A binder at this site on the DUF3052 family protein from a Chloroflexota bacterium has to satisfy a chemically mixed surface, where acidic and basic side chains, exposed backbone and small nonpolar patches lie close together. The design considered here was an 80-residue helical minibinder. All structures and effects on binding came from computed models of the complex, and none was measured.

Target sequence: MLPELKKLGVVAGQKILVHRAPKSFTQELRDYALPDTLISTRPAAHAQYDMIFHFAAPDEELDALFAEMARALQADGALWVVIPKAKQARALGYPYDGKRLIQAALKTTLVDNKTFAFSPDEQGTRFVLRKEFRGDR

Starting binder sequence: SEAERYRAIINQAKDEAQARYEAGDEAEGDRIYQEAVERVLREGSEPIRRAVRDALARHLQEDPEGRLVVLHSIGKALRQ

Modelled complex:
Amino acid sequence: MLPELKKLGVVAGQKILVHRAPKSFTQELRDYALPDTLISTRPAAHAQYDMIFHFAAPDEELDALFAEMARALQADGALWVVIPKAKQARALGYPYDGKRLIQAALKTTLVDNKTFAFSPDEQGTRFVLRKEFRGDR
Amino acid sequence: SEAERYRAIINQAKDEAQARYEAGDEAEGDRIYQEAVERVLREGSEPIRRAVRDALARHLQEDPEGRLVVLHSIGKALRQ
């Protein structure tokens, strides 16, 4: 249940935003919670987060999502966007896939650099600020 | 140490206020938040009080999530 959170980059002292996640995932984070962490399910105005987990819906507005998330990340922060894998995405009516996520993110200051299987049916893609934009934070 | 003591107080207040906010009790969450901040400002040495003032200046406190961010920021600044 919890062995993969370290691999996702969850560490002590983080401000973590968990957006649209299943209650079980949010509870895993709270149970894993390391010293001095804050786990939020709604963003604070103008706050920047060390880690964001976003579980994207089929009707997600991808350009708006990535624009908002790019503003909400700390300079060295990471955004995980989770969607169903291809078979489940078709069954659930997702009109986009991981390639479409990356294309949308590249319109912003974000770039992908890792993938991870969140479950047998869910894939996460990790996004970070491109190095040339980290000094602007 | 002083910093460790106030970090523990602030982290406990953060967890308790968050629980009250999540239960829908904003008034009690706000009371916990305000009492913790006021206590540190009243009792702490200047480095401790500076951590509080810096957090308040850096973050909006207009809603529960902002107030929790302030408490997190104070706790992190007092970490050794």

The binder presented mainly helices 1 and 4, which met around the target's loop residue Asp36 and strand residue Leu38. Each variant carried substitutions in the binder and was compared with the running best, initially the starting design.

## Variant 1: positions 7 and 11

Arg7Leu with Asn11Gln was predicted to be severely damaging. From helix 1, Arg7 had formed a salt bridge with the target's Asp36, and Asn11 had hydrogen-bonded to the same residue. The variant had no reliable modelled pose. Leucine cannot pair with a carboxylate, and glutamine may overreach, but their effects could not be separated.

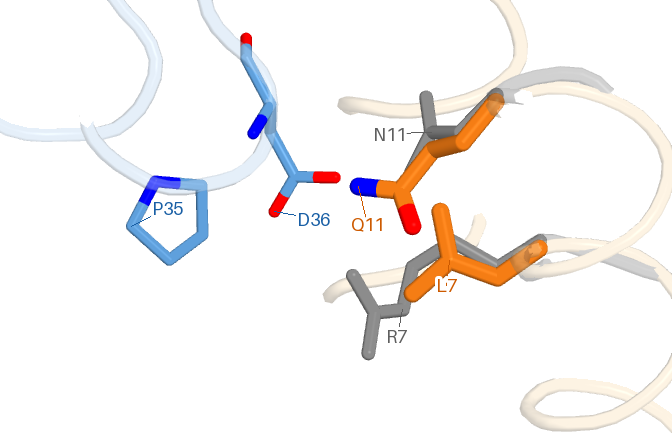
Arg7Leu and Asn11Gln overlaid on the earlier pose near target Pro35 and Asp36, with old side chains gray, new ones orange and target residues blue. Each close-up shows one of several predicted models, with close polar atoms joined by dashes; the description keeps to bonds found in a majority of the models.

## Variant 2: position 14

Lys14Trp was predicted to be highly damaging. The helix 1 lysine had lain against the target's Leu38 and hydrogen-bonded to the backbone of Thr37. With tryptophan, the binder could not be placed with confidence, perhaps because a broad, rigid ring did not fit where a slender chain had.

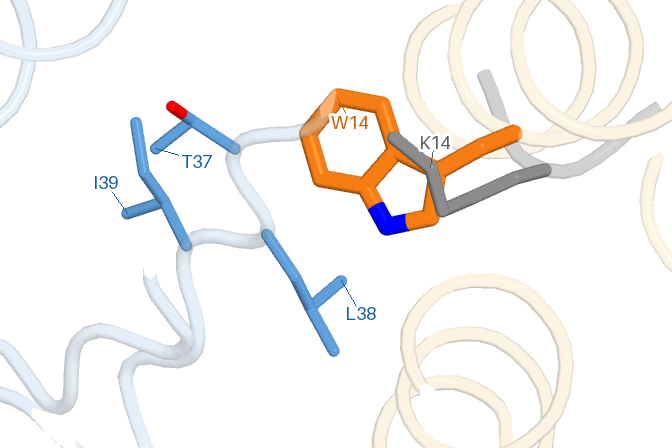
Lys14Trp beside target Thr37, Leu38 and Ile39.

## Variant 3: positions 60 and 69

Together, Leu60Glu and Val69Thr were predicted to be damaging. Leu60, in a binder loop, had rested on the target's His46, and Val69 in helix 4 on its Lys15. The new pose was uncertain. Both substitutions made a packing side chain more polar, so either could have been responsible.

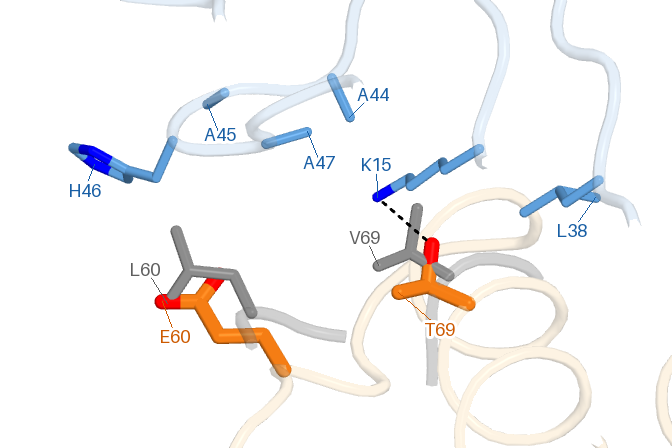
Val69Thr and Leu60Glu with target Lys15, Leu38 and Ala44 through Ala47.

## Variant 4: position 18

Gln18Asn was predicted to be severely damaging. Gln18, in helix 1, had hydrogen-bonded to the backbone of the target's strand residue Ile39. Asparagine offers the same amide on a chain one carbon shorter, but no dependable pose emerged, and the contacts did not explain so large a loss.

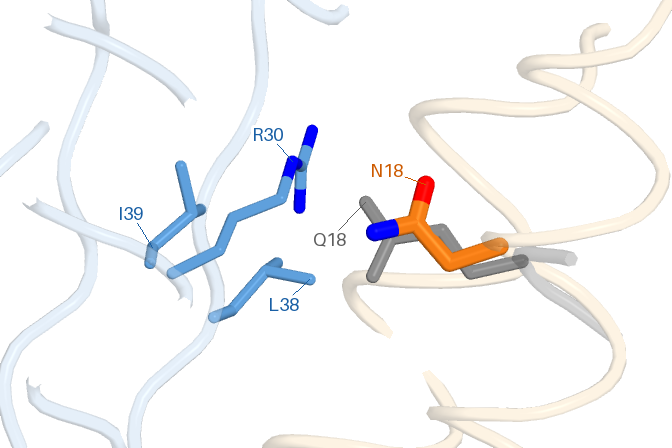
Gln18Asn near target Arg30, Leu38 and Ile39.

## Variant 5: position 14

Lys14Thr was predicted to be damaging, though less so than tryptophan. The model no longer settled on a binding arrangement. Short, branched threonine probably could not cover the target's Leu38 as the lysine chain had, and it is also less suited to a helix.

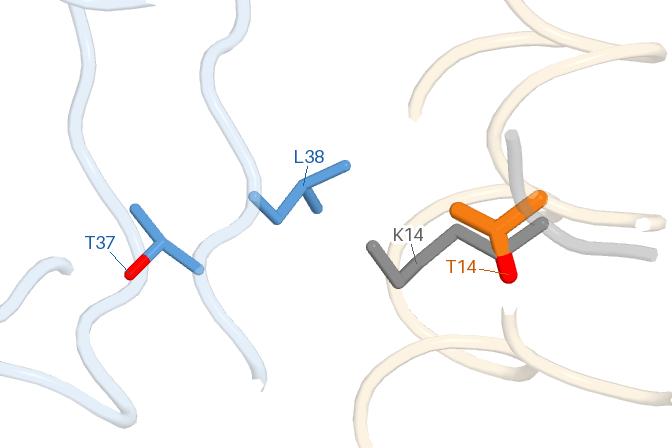
Lys14Thr beside target Thr37 and Leu38.

## Variant 6: positions 14 and 22

The combination of Lys14Ala and Glu22Arg was predicted to be highly damaging, and its pose was unresolved. Alanine removed most of the chain that had touched the target's Leu38. At the same time, arginine replaced a helix 1 glutamate that had paired with the target's helical Arg30, potentially turning attraction into repulsion. Either could account for the result.

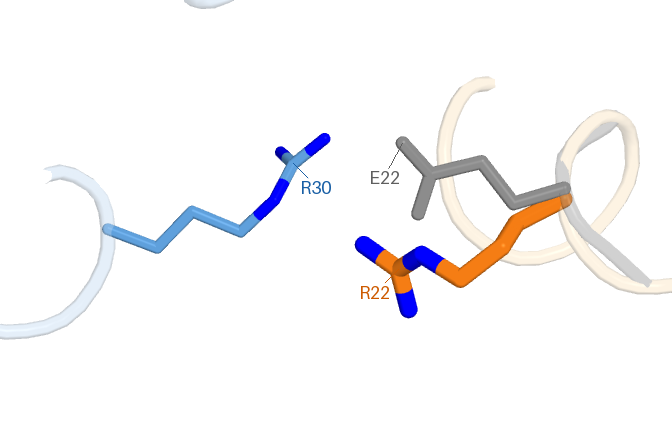
Glu22Arg overlaid on the earlier pose, with target Arg30.

## Variant 7: positions 14, 66 and 69

Lys14Met, Gly66Asp and Val69Ile were jointly predicted to be damaging. Besides replacing the lysine over the target's Leu38, they enlarged two helix 4 residues: Gly66, which had grazed the target's Ala44, and Val69, which had packed against its Lys15. Crowding was plausible, but the pose was too uncertain to single out a cause.

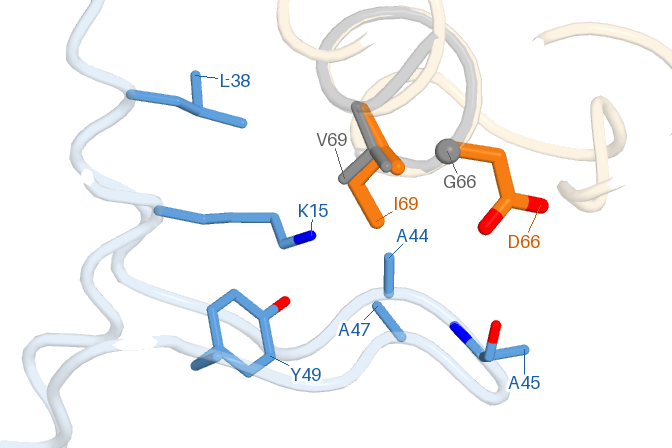
Val69Ile and Gly66Asp overlaid on the earlier pose, with target Lys15, Leu38, Ala44, Ala45, Ala47 and Tyr49.

## Variant 8: positions 22 and 65

Glu22Leu with Glu65Asn was predicted to be severely damaging. Glu22 had paired with the target's Arg30, while Glu65 in helix 4 had hydrogen-bonded to its Ser40 and packed against Arg42 and Ala44. No trustworthy pose remained. Removing negative charge opposite both arginines may have been costly, although neither substitution was isolated.

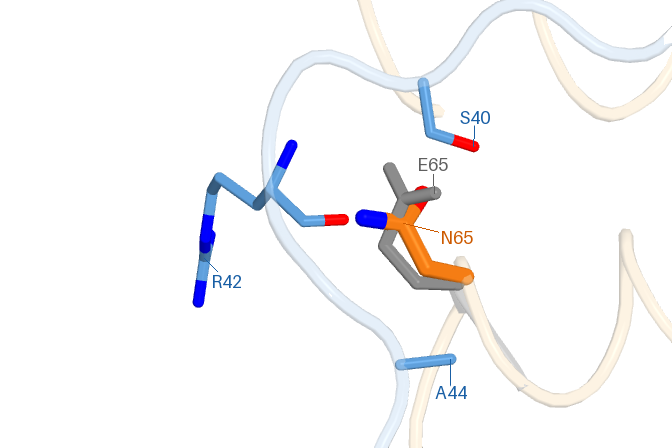
Glu65Asn overlaid on the earlier pose, with target Ser40, Arg42 and Ala44.

## Variant 9: position 68

On its own, Leu68Phe was predicted to be highly damaging. Leu68, in helix 4, had made a nonpolar contact with the target's Leu38. Phenylalanine is also hydrophobic, yet the binder could no longer be positioned reliably, suggesting that size and shape mattered here.

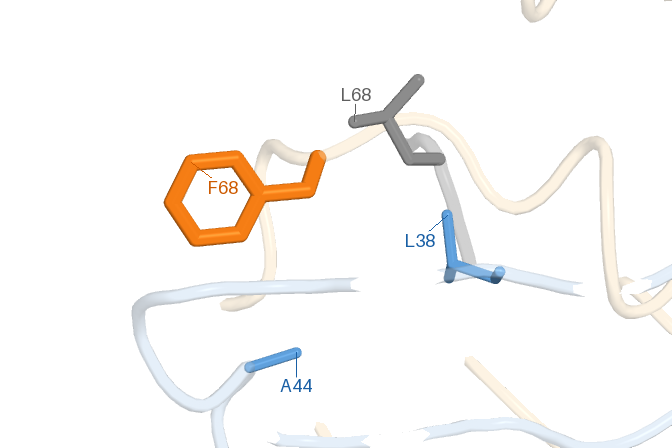
Leu68Phe overlaid on the earlier pose, with target Leu38 and Ala44.

## Variant 10: positions 8, 18 and 63

A variant carrying Ala8Glu, Gln18Val and Asp63Glu was predicted to be damaging, with a doubtful pose. Neither Ala8 in helix 1 nor Asp63 in a loop had touched the target consistently. Gln18Val was the likeliest cause, though unproven, since a valine side chain cannot hydrogen-bond to the backbone of the target's Ile39.

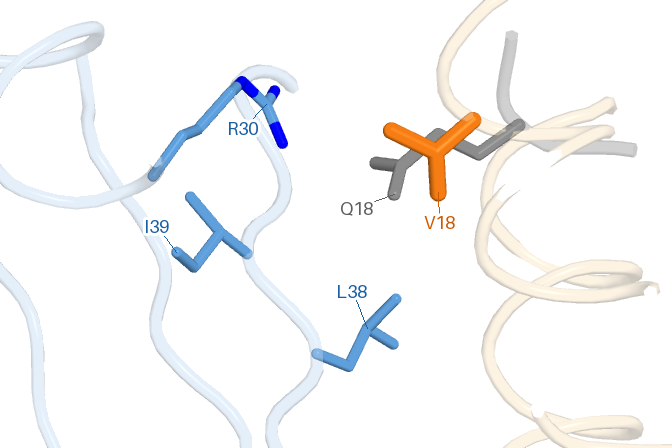
Gln18Val near target Arg30, Leu38 and Ile39.

## Variant 11: positions 22 and 69

Pairing Glu22Leu with Val69Glu was predicted to be severely damaging. Leucine could not maintain the salt bridge to the target's Arg30. Glutamate at 69 might have attracted the target's Lys15, but it replaced a compact nonpolar group that had packed there. Without a credible pose, the cause stayed open.

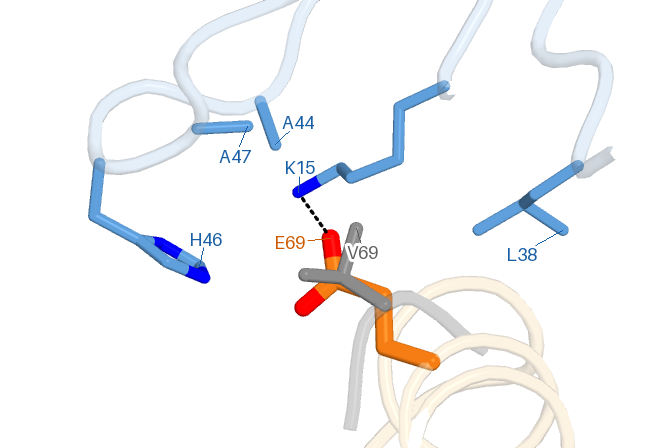
Val69Glu with target Lys15, Leu38, Ala44, His46 and Ala47.

## Variant 12: positions 14 and 62

Lys14Met with Glu62Asp was predicted to be advantageous, and this variant became the running best. Met14 kept the packing against the target's Leu38 while giving up the hydrogen bond to Thr37. In the binder's loop, Glu62 had only brushed the target's Ala45, and Asp62 made no steady contact.

Methionine's flexible, nonpolar chain probably suited Leu38, although the gain belonged to the pair. Its presence here also suggested that the loss in variant 7 had involved Gly66Asp or Val69Ile.

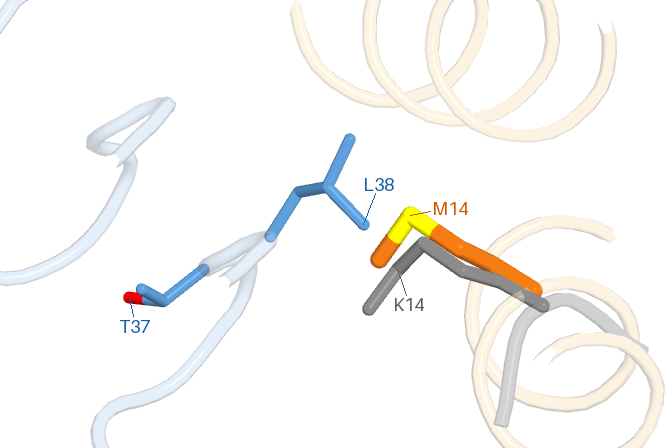
Lys14Met beside target Thr37 and Leu38.

## Variant 13: positions 18, 20 and 63

Taken together, Gln18Asn, Arg20Ala and Asp63Glu were predicted to be advantageous, and all were carried forward. Asn18 kept the hydrogen bond to the target's Ile39 backbone, while position 20 in helix 1 and position 63 remained without steady contacts. Elsewhere, the binder's Glu65 exchanged its hydrogen bond to Ser40 for a salt bridge with Arg42. Its Glu22 gained packing on the target's Arg30, and its His72 on the target's Gln14.

These shifts suggested a small reseating of the binder, with no single substitution clearly responsible. Gln18Asn had been severely damaging alone in the starting design, so its effect evidently depended on the surrounding sequence.

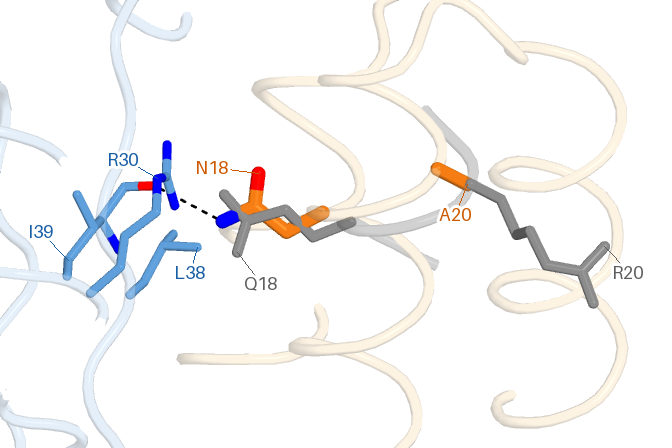
Gln18Asn and Arg20Ala with target Arg30, Leu38 and Ile39.

## Variant 14: position 65

Glu65Asp was predicted to be damaging. Aspartate kept the salt bridge with the target's Arg42 and the packing on Arg42 and Ala44, but lost contact with Pro43. Charge alone therefore seemed insufficient, and glutamate's extra methylene probably let it lie more fully along this target loop.

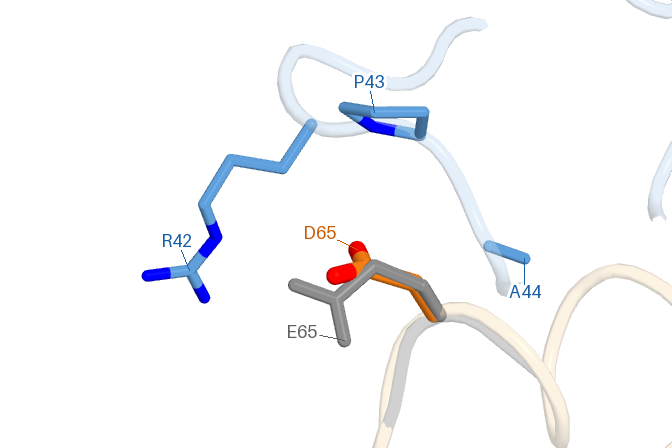
Glu65Asp against target Arg42, Pro43 and Ala44.

## Variant 15: positions 15, 72 and 79

Asp15Glu, His72Met and Arg79Asp in combination were predicted to be highly damaging, leaving no convincing pose. Asp15 in helix 1 had only skimmed the target's Thr37. His72 in helix 4 had hydrogen-bonded to the backbone of the target's Gly13 and Asp36 and packed against its Gln14, Lys15 and Leu38. Arg79, in a binder loop, had paired with Asp36.

Methionine lacks histidine's hydrogen-bonding ring, and aspartate at 79 would be expected to repel Asp36. Both were plausible causes, but neither was tested alone.

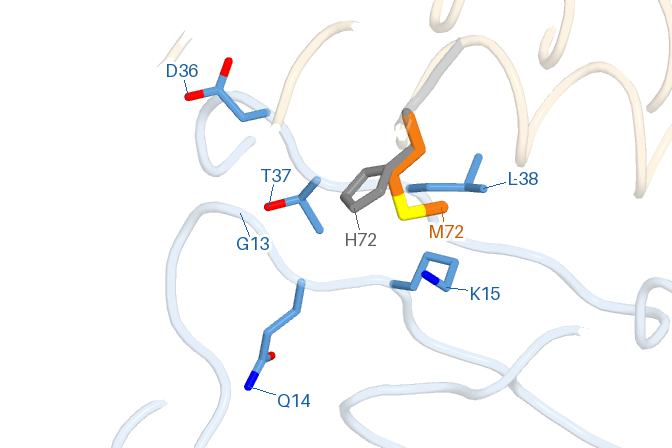
His72Met overlaid on the earlier pose, with target Gly13, Gln14, Lys15, Asp36, Thr37 and Leu38.

## Variant 16: position 15

Asp15Asn was predicted to be advantageous and was kept. Like aspartate, Asn15 made only glancing contact with the target's Thr37. Nearby, the binder's Asn11 moved its hydrogen bond from the side chain of the target's Asp36 to its backbone, and Met14 gained packing on Asp36. Removing a negative charge near that acidic residue may have let helix 1 settle more favorably.

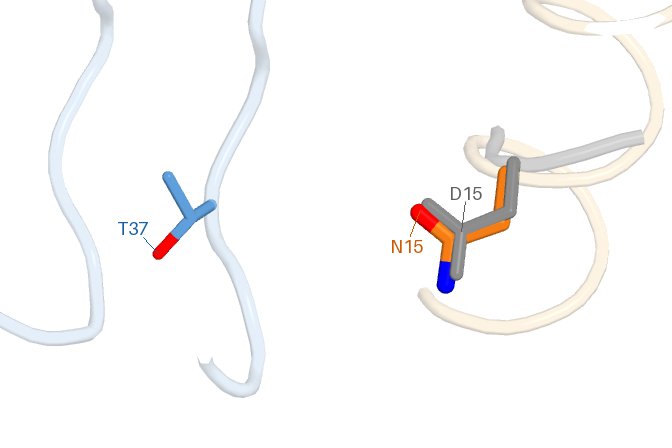
Asp15Asn beside target Thr37.

## The resulting design

The best design overall was variant 16, which carried Lys14Met, Asp15Asn, Gln18Asn, Arg20Ala, Glu62Asp and Asp63Glu. It had a confidently modelled interface and was predicted to bind far better than the start.

Final binder sequence: SEAERYRAIINQAMNEANAAYEAGDEAEGDRIYQEAVERVLREGSEPIRRAVRDALARHLQDEPEGRLVVLHSIGKALRQ

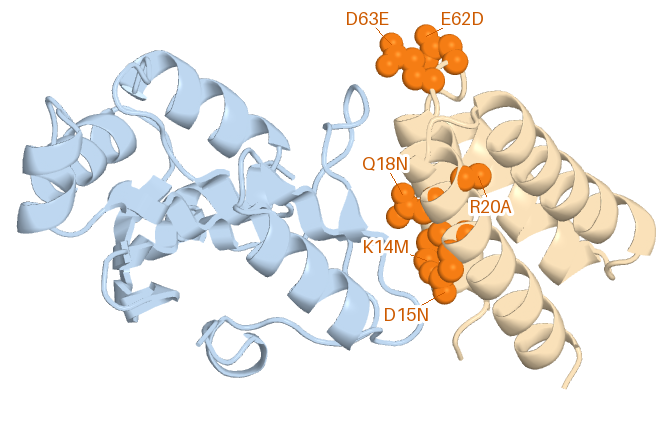
The final complex, with the target pale blue, the binder pale orange and side chains that differ from the start shown as orange spheres.

## What the target wants

The predictions favored charge complementarity: binder arginines at 7 and 79 for the target's Asp36, and glutamates at 22 and 65 for its Arg30 and Arg42. Position 65 needed glutamate's length, and neutral asparagine was preferred to aspartate at binder position 15. Support for 7, 22 and 79 came from contacts and combined substitutions only.

Over the target's Leu38, the models favored flexible, aliphatic side chains, Met14 and Leu68, with a compact Val69 against the target's Lys15 and Ala47. Exposed target backbone was met by polar binder groups: Asn11 at Asp36, an amide at 18 for Ile39, and His72 at Gly13, Gln14 and Asp36. The choice of amide at 18 depended on context.

The predictions argued against aromatic bulk at 14 or 68, a short side chain at 14 and, less directly, polar replacements at 69 or the loss of His72. They also disfavored neutralizing or reversing the charges that faced the target's Asp36, Arg30 and Arg42.